# Mutating a minibinder against a bacterial YCII-related domain-containing protein

The target is a bacterial YCII-related domain-containing protein: MTRLILFLSMLFLAACNQPASVEETTTTETEASGPSGYDPELAKELGADPYGMKQYVMAFLKAGPTRSQDSLEAAQLQRAHLDNITRLAEEGKLVLAGPFMDDGEVRGIYVFDVQTIEEAEALTASDPSIQAGRLVMELHPWYGSAALMKLNALHAAVAKEKI

The starting minibinder is: SDPDELLKYYFKKLAKAEGEEAKEVVKILKELLKKYGPKAPKILYLRWGGFESVSETVDIFLDMTDEQLAEYVKENFKFN

Predicted structure:
């Protein structure tokens, strides 16, 4: 299950593959005129604003206040959390995930493709580790490159091995 | 030599082991977690943690009984 977190099902993100392959050859004239290498079709596909940026919600993952679970229950909550995050990535809602590799207060970051804190809260409300109070997410509106929308597909292309 | 690869090997071995082999492998895995766990953030955090630090993940696994850890790994550490 953990092995599925970062290789999002490309079928959800690639729903338009068939039309794109044919139309790319017939629309060359509109793309060839870009003075800076700007690709207006790609910008539109990714939801980019004029600066190539998009609004997301970033989550900082922190230890929550309810730490009374025994070790087996804590491990089961960690598994359930990872299963829930894998589902969100497969649905195209989680576009970036990464753990910090130190023992700091912030344990990792997620970037969600939603526009508001309320939407991000709704996405994670069913996470068993959040429901149990073992995980807390500190949510921030975040302005980042629209190119992140391609990150999971690119990750799949560069990952020689699955974990 | 790489702590992540060493622990990955023994997690895989435990997940496939049965009977007396599982009892032996889980003891080895616990010793390696004690020695190398904090130096193996990729396998521990990516596969198991999500929101626990690497140190806390090691502590959680070491606090389980051998039987609990062996069963947990077999149920949750899938390899294809």
């Amino acid at each position: 299950m953990t092995r599925l977190i970062l290789f999002l099902s490309m079928l959800f993100l690639a729903a338009c593959n068939q039309p794109a392959s044919v139309e790319e050859t017939t629309t060359t004239e509109t793309e060839a005129s870009g003075p800076s290498g700007y690709d207006p079709e790609l910008a539109k596909e990714l939801g980019a604003d004029p600066y190539g940026m998009k609004q997301y919600v970033m989550a900082f993952l922190k230890a929550g206040p309810t730490r009374s679970q025994d070790s087996l229950e804590a491990a089961q909550l960690q598994r359930a959390h990872l299963d829930n995050i894998t589902r969100l990535a497969e649905e195209g809602k989680l576009v970036l995930a990464g753990p910090f590799m130190d023992d700091g207060e912030v344990r990792g970051i997620y970037v969600f493709d939603v526009q508001t804190i309320e939407e991000a809260e709704a996405l994670t409300a069913s996470d068993p580790s959040i429901q149990a109070g073992r995980l807390v997410m500190e949510l921030h509106p975040w302005y980042g490159s629209a190119a992140l929308m391609k990150l999971n597909a690119l990750h799949a292309a560069v990952a020689k091995e699955k974990i | 030599s790489d702590p992540d690869e060493l622990l990955k090997y023994y997690f895989k071995k435990l997940a496939k082991a049965e009977g007396e082999e599982a009892k032996e492998v889980v003891k080895i895995l616990k010793e390696l977690l004690k020695k190398y766990g904090p130096k193996a953030p990729k396998i521990l955090y990516l596969r198991w943690g999500g929101f626990e630090s690497v140190s806390e993940t090691v502590d959680i696994f070491l606090d389980m009984t051998d039987e609990q850890l062996a069963e947990y790994v077999k149920e949750n550490f899938k390899f294809n």

Every structure and binding outcome here comes from computation rather than experiment.

## 1. What happens when binder Met64 becomes Leu?

Predicted binding is essentially unchanged. Either side chain at this loop position rests against the target's Ser71 and Leu72, so the two hydrophobic residues seem interchangeable. The starting sequence remains the working design.

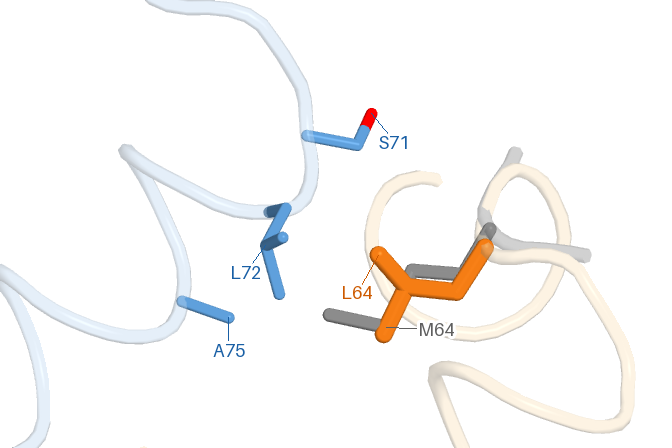
Met64 to Leu, with the old side chain in gray, the new one in orange and target Ser71, Leu72 and Ala75 in blue. In every panel, a dashed line is a polar contact in that particular model; the discussion ignores those that don't recur across predictions.

## 2. What follows from Tyr45 to Asp, Phe51 to Met and Glu56 to Ser?

Together they are predicted to weaken binding. In binder helix 3, Asp45 still meets target Pro99, while Met51 in the following loop trades target His81 for Leu77. In helix 4, Ser56 loses the glutamate's salt bridges to target Arg67 and Arg107. Any of these changes could be responsible.

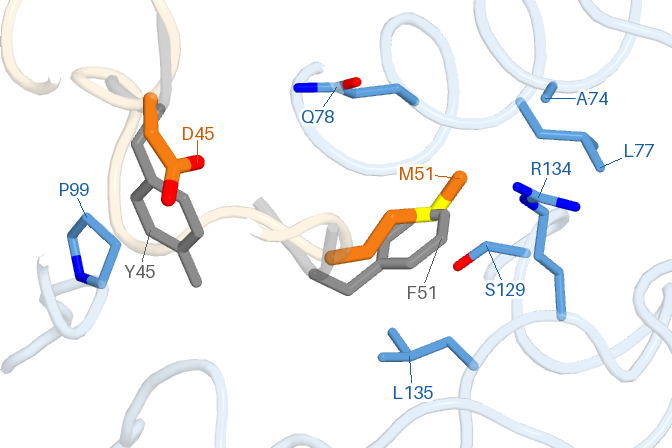
Phe51 to Met and Tyr45 to Asp, with target residues including Leu77, Gln78, Pro99 and Leu135.

## 3. How does Phe51 to His fare?

The modelled interaction gets weaker. Histidine keeps target Gln78, His81, Arg134 and Leu135 but loses Ser129, and binder Ser53 gains a hydrogen bond to target Asp103. The smaller, more polar ring probably suits this site less well.

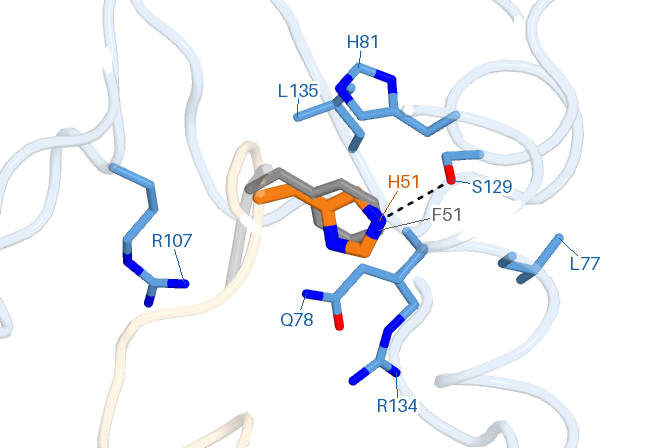
Phe51 to His, with target residues including Gln78, His81, Ser129, Arg134 and Leu135.

## 4. What does Leu46 to Arg do in helix 3?

It brings a predicted loss. Arginine still lies against the target's terminal Ile163, but neighboring binder Arg47 loses that contact. A charged side chain is probably a poorer partner for isoleucine than leucine is.

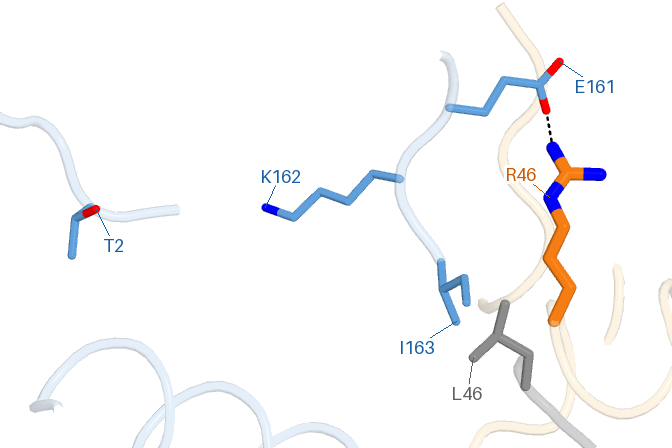
Leu46 to Arg, with target residues including Glu161, Lys162 and Ile163.

## 5. What is the effect of Ser53 to Thr?

Predicted binding stays about level. The loop serine only grazes target Asp103 and Arg107, whereas threonine, with its extra methyl group, settles against both. That brings no evident benefit, and the working design keeps serine.

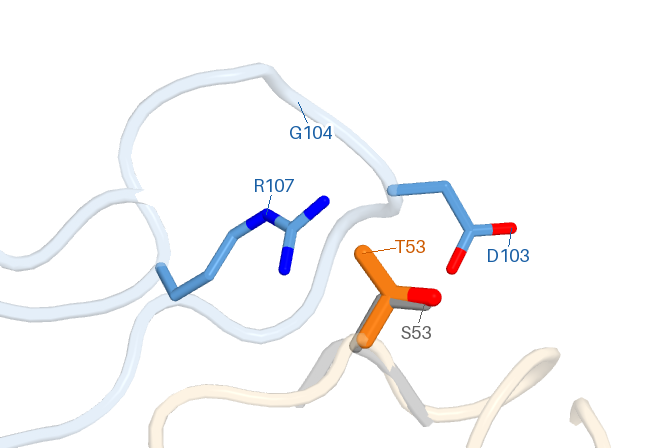
Ser53 to Thr, with target Asp103, Gly104 and Arg107.

## 6. What comes of Lys13 to Arg, Trp48 to Leu and Met64 to Leu?

The combination is predicted to strengthen binding and becomes the working design. Position 13, in helix 1, stays clear of the target, and Leu64 preserves methionine's contacts. In helix 3, Trp48 only brushed target Gln78 and Leu82, whereas Leu48 makes a backbone hydrogen bond with Gln78.

Binder Phe51 now sits between the target's His81 and Ile85 and strand residues including Leu61, Ala97 and Tyr110, with a backbone hydrogen bond to His81. Removing the bulky tryptophan may permit this, but that mutation is not tested alone.

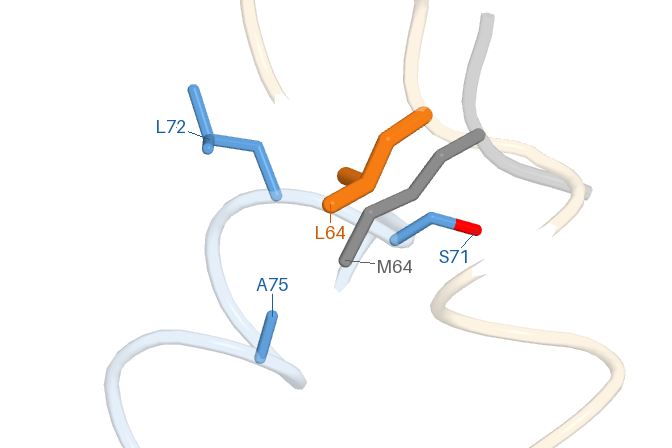
Met64 to Leu, with target Ser71, Leu72 and Ala75.

## 7. How do Gly49 to Leu, Phe51 to Leu and Tyr72 to Phe fare together?

They produce a large predicted loss. Leu49, in helix 3, reaches target Ile85 and Tyr110, which Phe51 had touched, while Leu51 leaves that pocket for Gln78, Arg134 and Leu135. In helix 5, Phe72 keeps target Ala75 but loses Arg79. Losing the ring from the pocket is a plausible cause, though the effects cannot be separated.

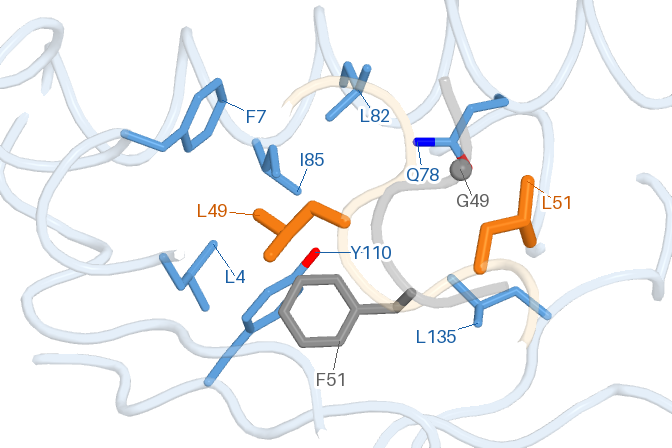
Phe51 to Leu and Gly49 to Leu, with target residues including Gln78, Ile85, Tyr110 and Leu135.

## 8. What happens with Glu52 to Gln?

This loop mutation is predicted to diminish binding. Glutamate forms salt bridges with target Arg67 and Arg134, while neutral glutamine offers a hydrogen bond to Arg67 in their place. Since the two have similar shapes, the negative charge appears to matter.

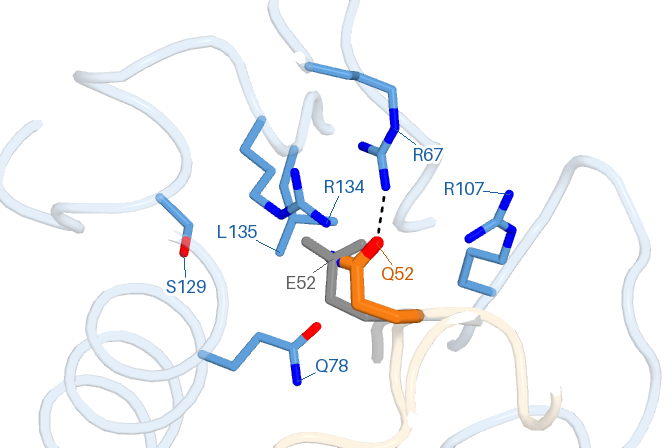
Glu52 to Gln, with target residues including Arg67, Gln78 and Arg134.

## 9. What does Pro41 to Lys do in helix 3?

The modelled interaction gets stronger, and Lys41 joins the working design. Proline had no lasting contact here, but lysine lies along target Met101 and hydrogen bonds to its backbone. Binder Tyr45 also gains a hydrogen bond to the backbone of target Phe100. These bonds to the target loop plausibly outweigh binder Lys42's lost packing with Met101.

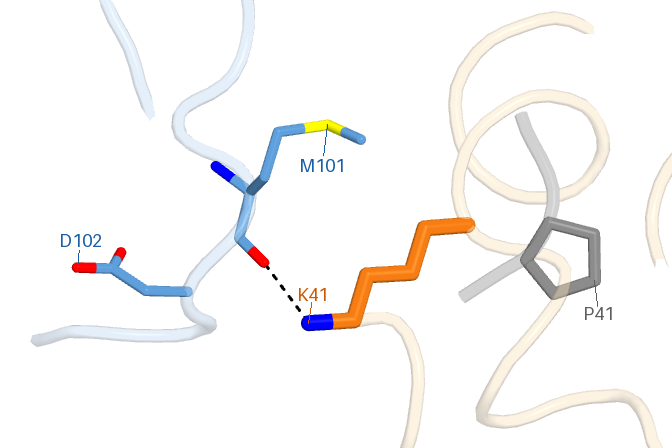
Pro41 to Lys, with target Met101 and Asp102.

## 10. What about Lys42 to Leu, next along the helix?

This is predicted to weaken binding sharply. Lysine only skimmed target Met101, but leucine meets target Ile163 and the binder shifts position. Binder Lys41 and Tyr45 lose their hydrogen bonds to the target backbone, so the new hydrophobic contact may draw the helix out of place.

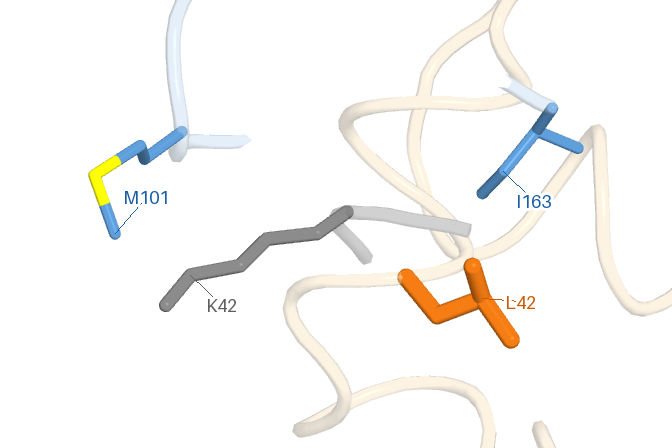
Lys42 to Leu, with target Met101 and Ile163.

## 11. How does Gly50 to Ala play out?

It gives a predicted loss. This loop glycine lies lightly against target His81, Leu82 and Pro99, while alanine merely grazes Gln78. Binder Phe51 loses its hydrogen bond to target His81 and its packing with Ile85 and Ala97. Glycine may allow a backbone shape that seats the ring.

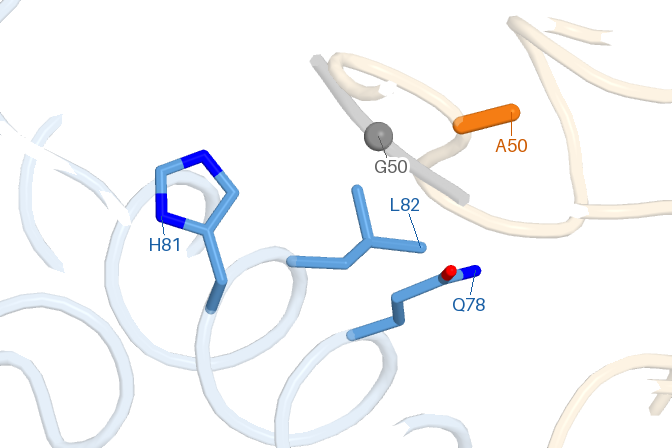
Gly50 to Ala, with target Gln78, His81 and Leu82.

## 12. What results from Glu52 to Lys?

The modelled interaction gets much weaker. Salt bridges with target Arg67, Arg107 and Arg134 give way to packing with Ala63 and a backbone hydrogen bond to Arg107. Reversing the charge among these arginines probably adds repulsion to the loss of attraction seen with glutamine.

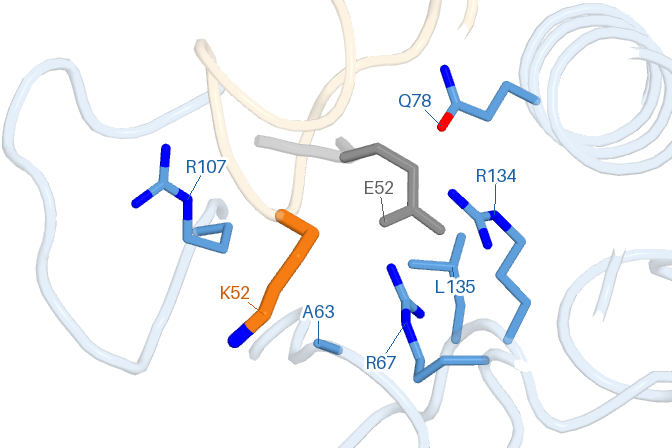
Glu52 to Lys, with target residues including Ala63, Arg67, Arg107 and Arg134.

## 13. What does Gly50 to Val change?

It is predicted to diminish binding. Valine reaches target Leu61, Pro99 and Tyr110, but binder Phe51 loses Leu61, and binder Tyr45 loses its hydrogen bond to target Phe100. As with alanine, a side chain here seems to disturb the neighboring ring.

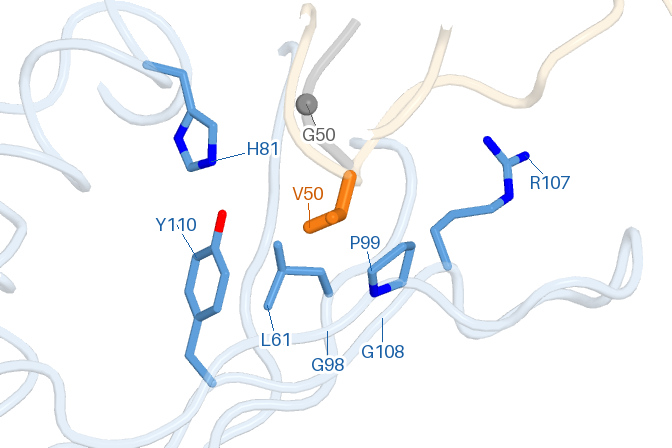
Gly50 to Val, with target residues including Leu61, Pro99 and Tyr110.

## 14. What follows from Glu56 to Leu, Leu64 to Glu and Phe79 to Tyr?

The predicted loss is large, and the binder cannot be placed reliably, so its new contacts are unknown. Glu56 had a salt bridge with target Arg67, Leu64 lay against target Ser71 and Leu72, and Phe79, in the final loop, had no stable contact. Removing the acid or charging the hydrophobic spot could each be costly.

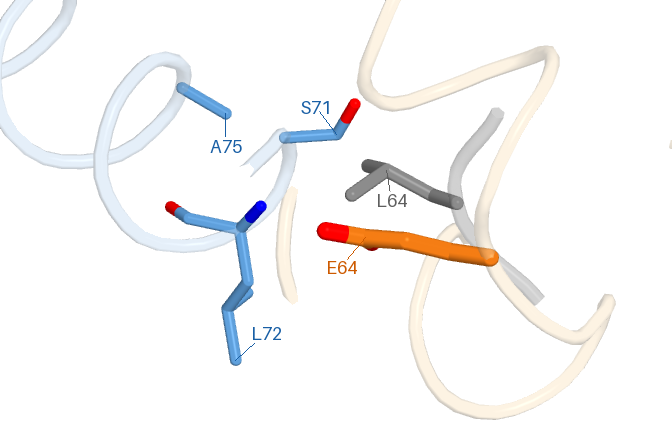
Leu64 to Glu, laid onto the earlier design's pose, with target Ser71, Leu72 and Ala75.

## 15. How does Ile60 to Met fare in helix 4?

Predicted binding weakens greatly. Methionine keeps target Ser71, Ala74 and Ala75 and adds Gln78, yet binder Phe51 loses target Ile85, Ala97 and its hydrogen bond to His81. The longer side chain may alter how the helices meet, though its own contacts do not explain so large a loss.

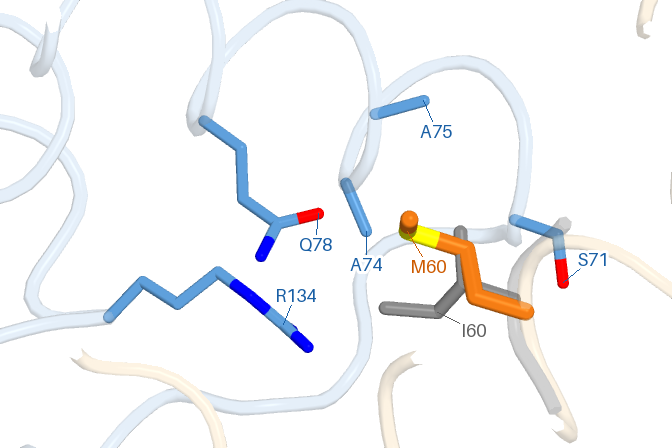
Ile60 to Met, with target residues including Ser71, Ala74, Ala75 and Gln78.

## 16. What is the effect of Leu46 to Gln?

The result is a predicted loss. Glutamine hardly reaches target Ile163, and binder Tyr45 loses its hold on target Phe100 and Met101. New salt bridges elsewhere do not compensate. Together with the arginine result, this suggests position 46 prefers a nonpolar side chain.

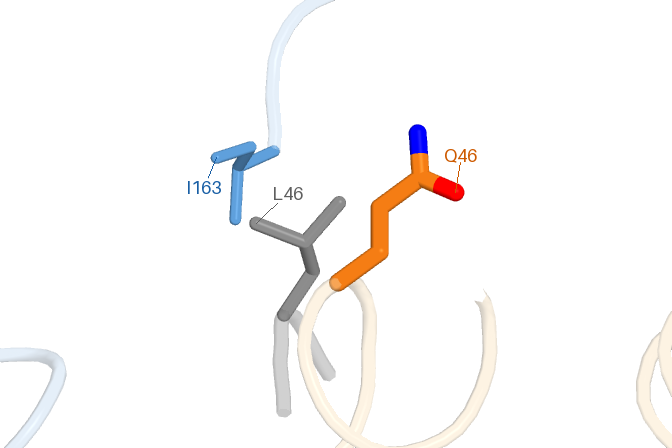
Leu46 to Gln, with target Ile163.

## 17. What does Arg47 to Met do in helix 3?

The modelled interaction gets weaker. A backbone hydrogen bond with target Arg79 is replaced by packing with Ile163. Binder Tyr45 and Phe51 also lose their hydrogen bonds to target Phe100 and His81, so the cost may lie in how this whole stretch sits.

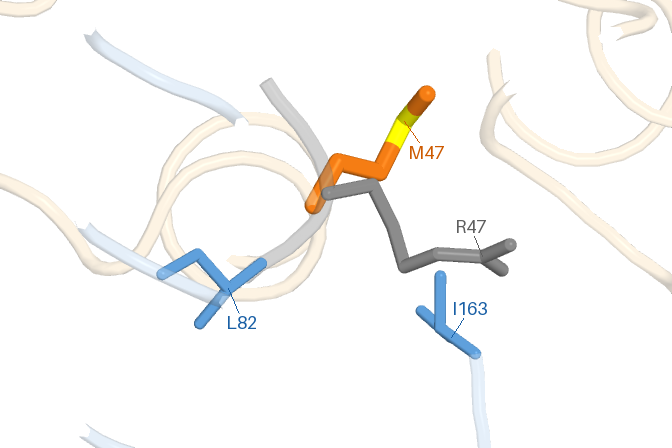
Arg47 to Met, with target Leu82 and Ile163.

## 18. What comes of Phe77 to Leu?

It is predicted to boost binding, and Leu77 enters the working design. Phenylalanine in this loop had no persistent target contact, and leucine only brushes target Arg79. Binder Leu48 even loses its hydrogen bond to target Gln78, so the contacts do not account for the gain.

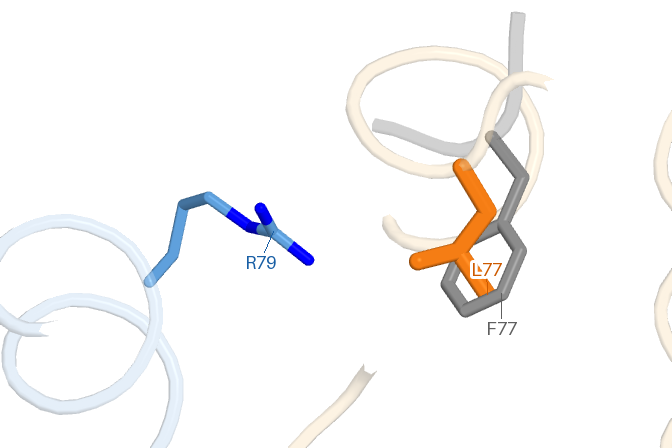
Phe77 to Leu, with target Arg79.

## What does this target want from a binder?

The best design carries Lys13 to Arg, Pro41 to Lys, Trp48 to Leu, Met64 to Leu and Phe77 to Leu. It shows a large predicted gain over the start, with a confidently modelled interface.

Its sequence is: SDPDELLKYYFKRLAKAEGEEAKEVVKILKELLKKYGPKAKKILYLRLGGFESVSETVDIFLDLTDEQLAEYVKENLKFN

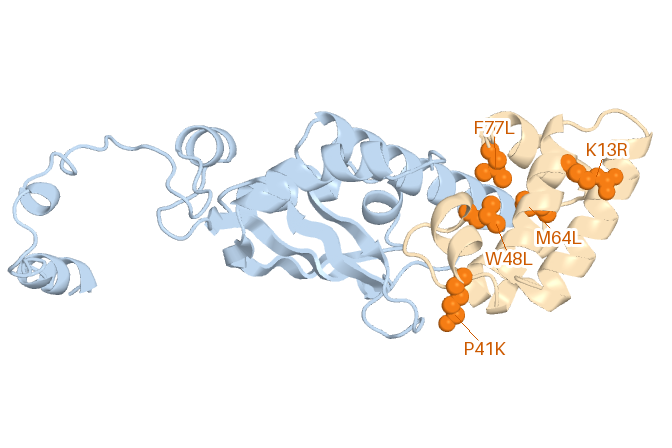
The final complex, with the target in pale blue, the binder in pale orange and side chains that differ from the start as orange spheres.

The predictions favor phenylalanine at binder position 51, in the pocket lined by target Leu61, His81, Ile85, Ala97 and Tyr110. They favor glycine just before it and glutamate just after, facing target Arg67 and Arg134. Binder Glu56 also pairs with Arg67, though it is never mutated alone.

In helix 3, they favor Lys41 beside target Met101, where binder Tyr45 also binds in the model, along with nonpolar Leu46 against target Ile163 and Arg47 by target Arg79. Along the target helix spanning Ser71 to Ala75, they favor isoleucine at binder position 60 and leucine or methionine at 64. Leucine is preferred at 77 for unclear reasons, and at 48 only as part of a combination.

They disfavor a side chain at binder position 50, loss or reversal of the charge at 52, and polar residues at 46. Leu42, Met47, Val50 and Met60 each add packing yet are predicted to weaken binding, which suggests that new contacts are worth little here if they unsettle Phe51 or helix 3.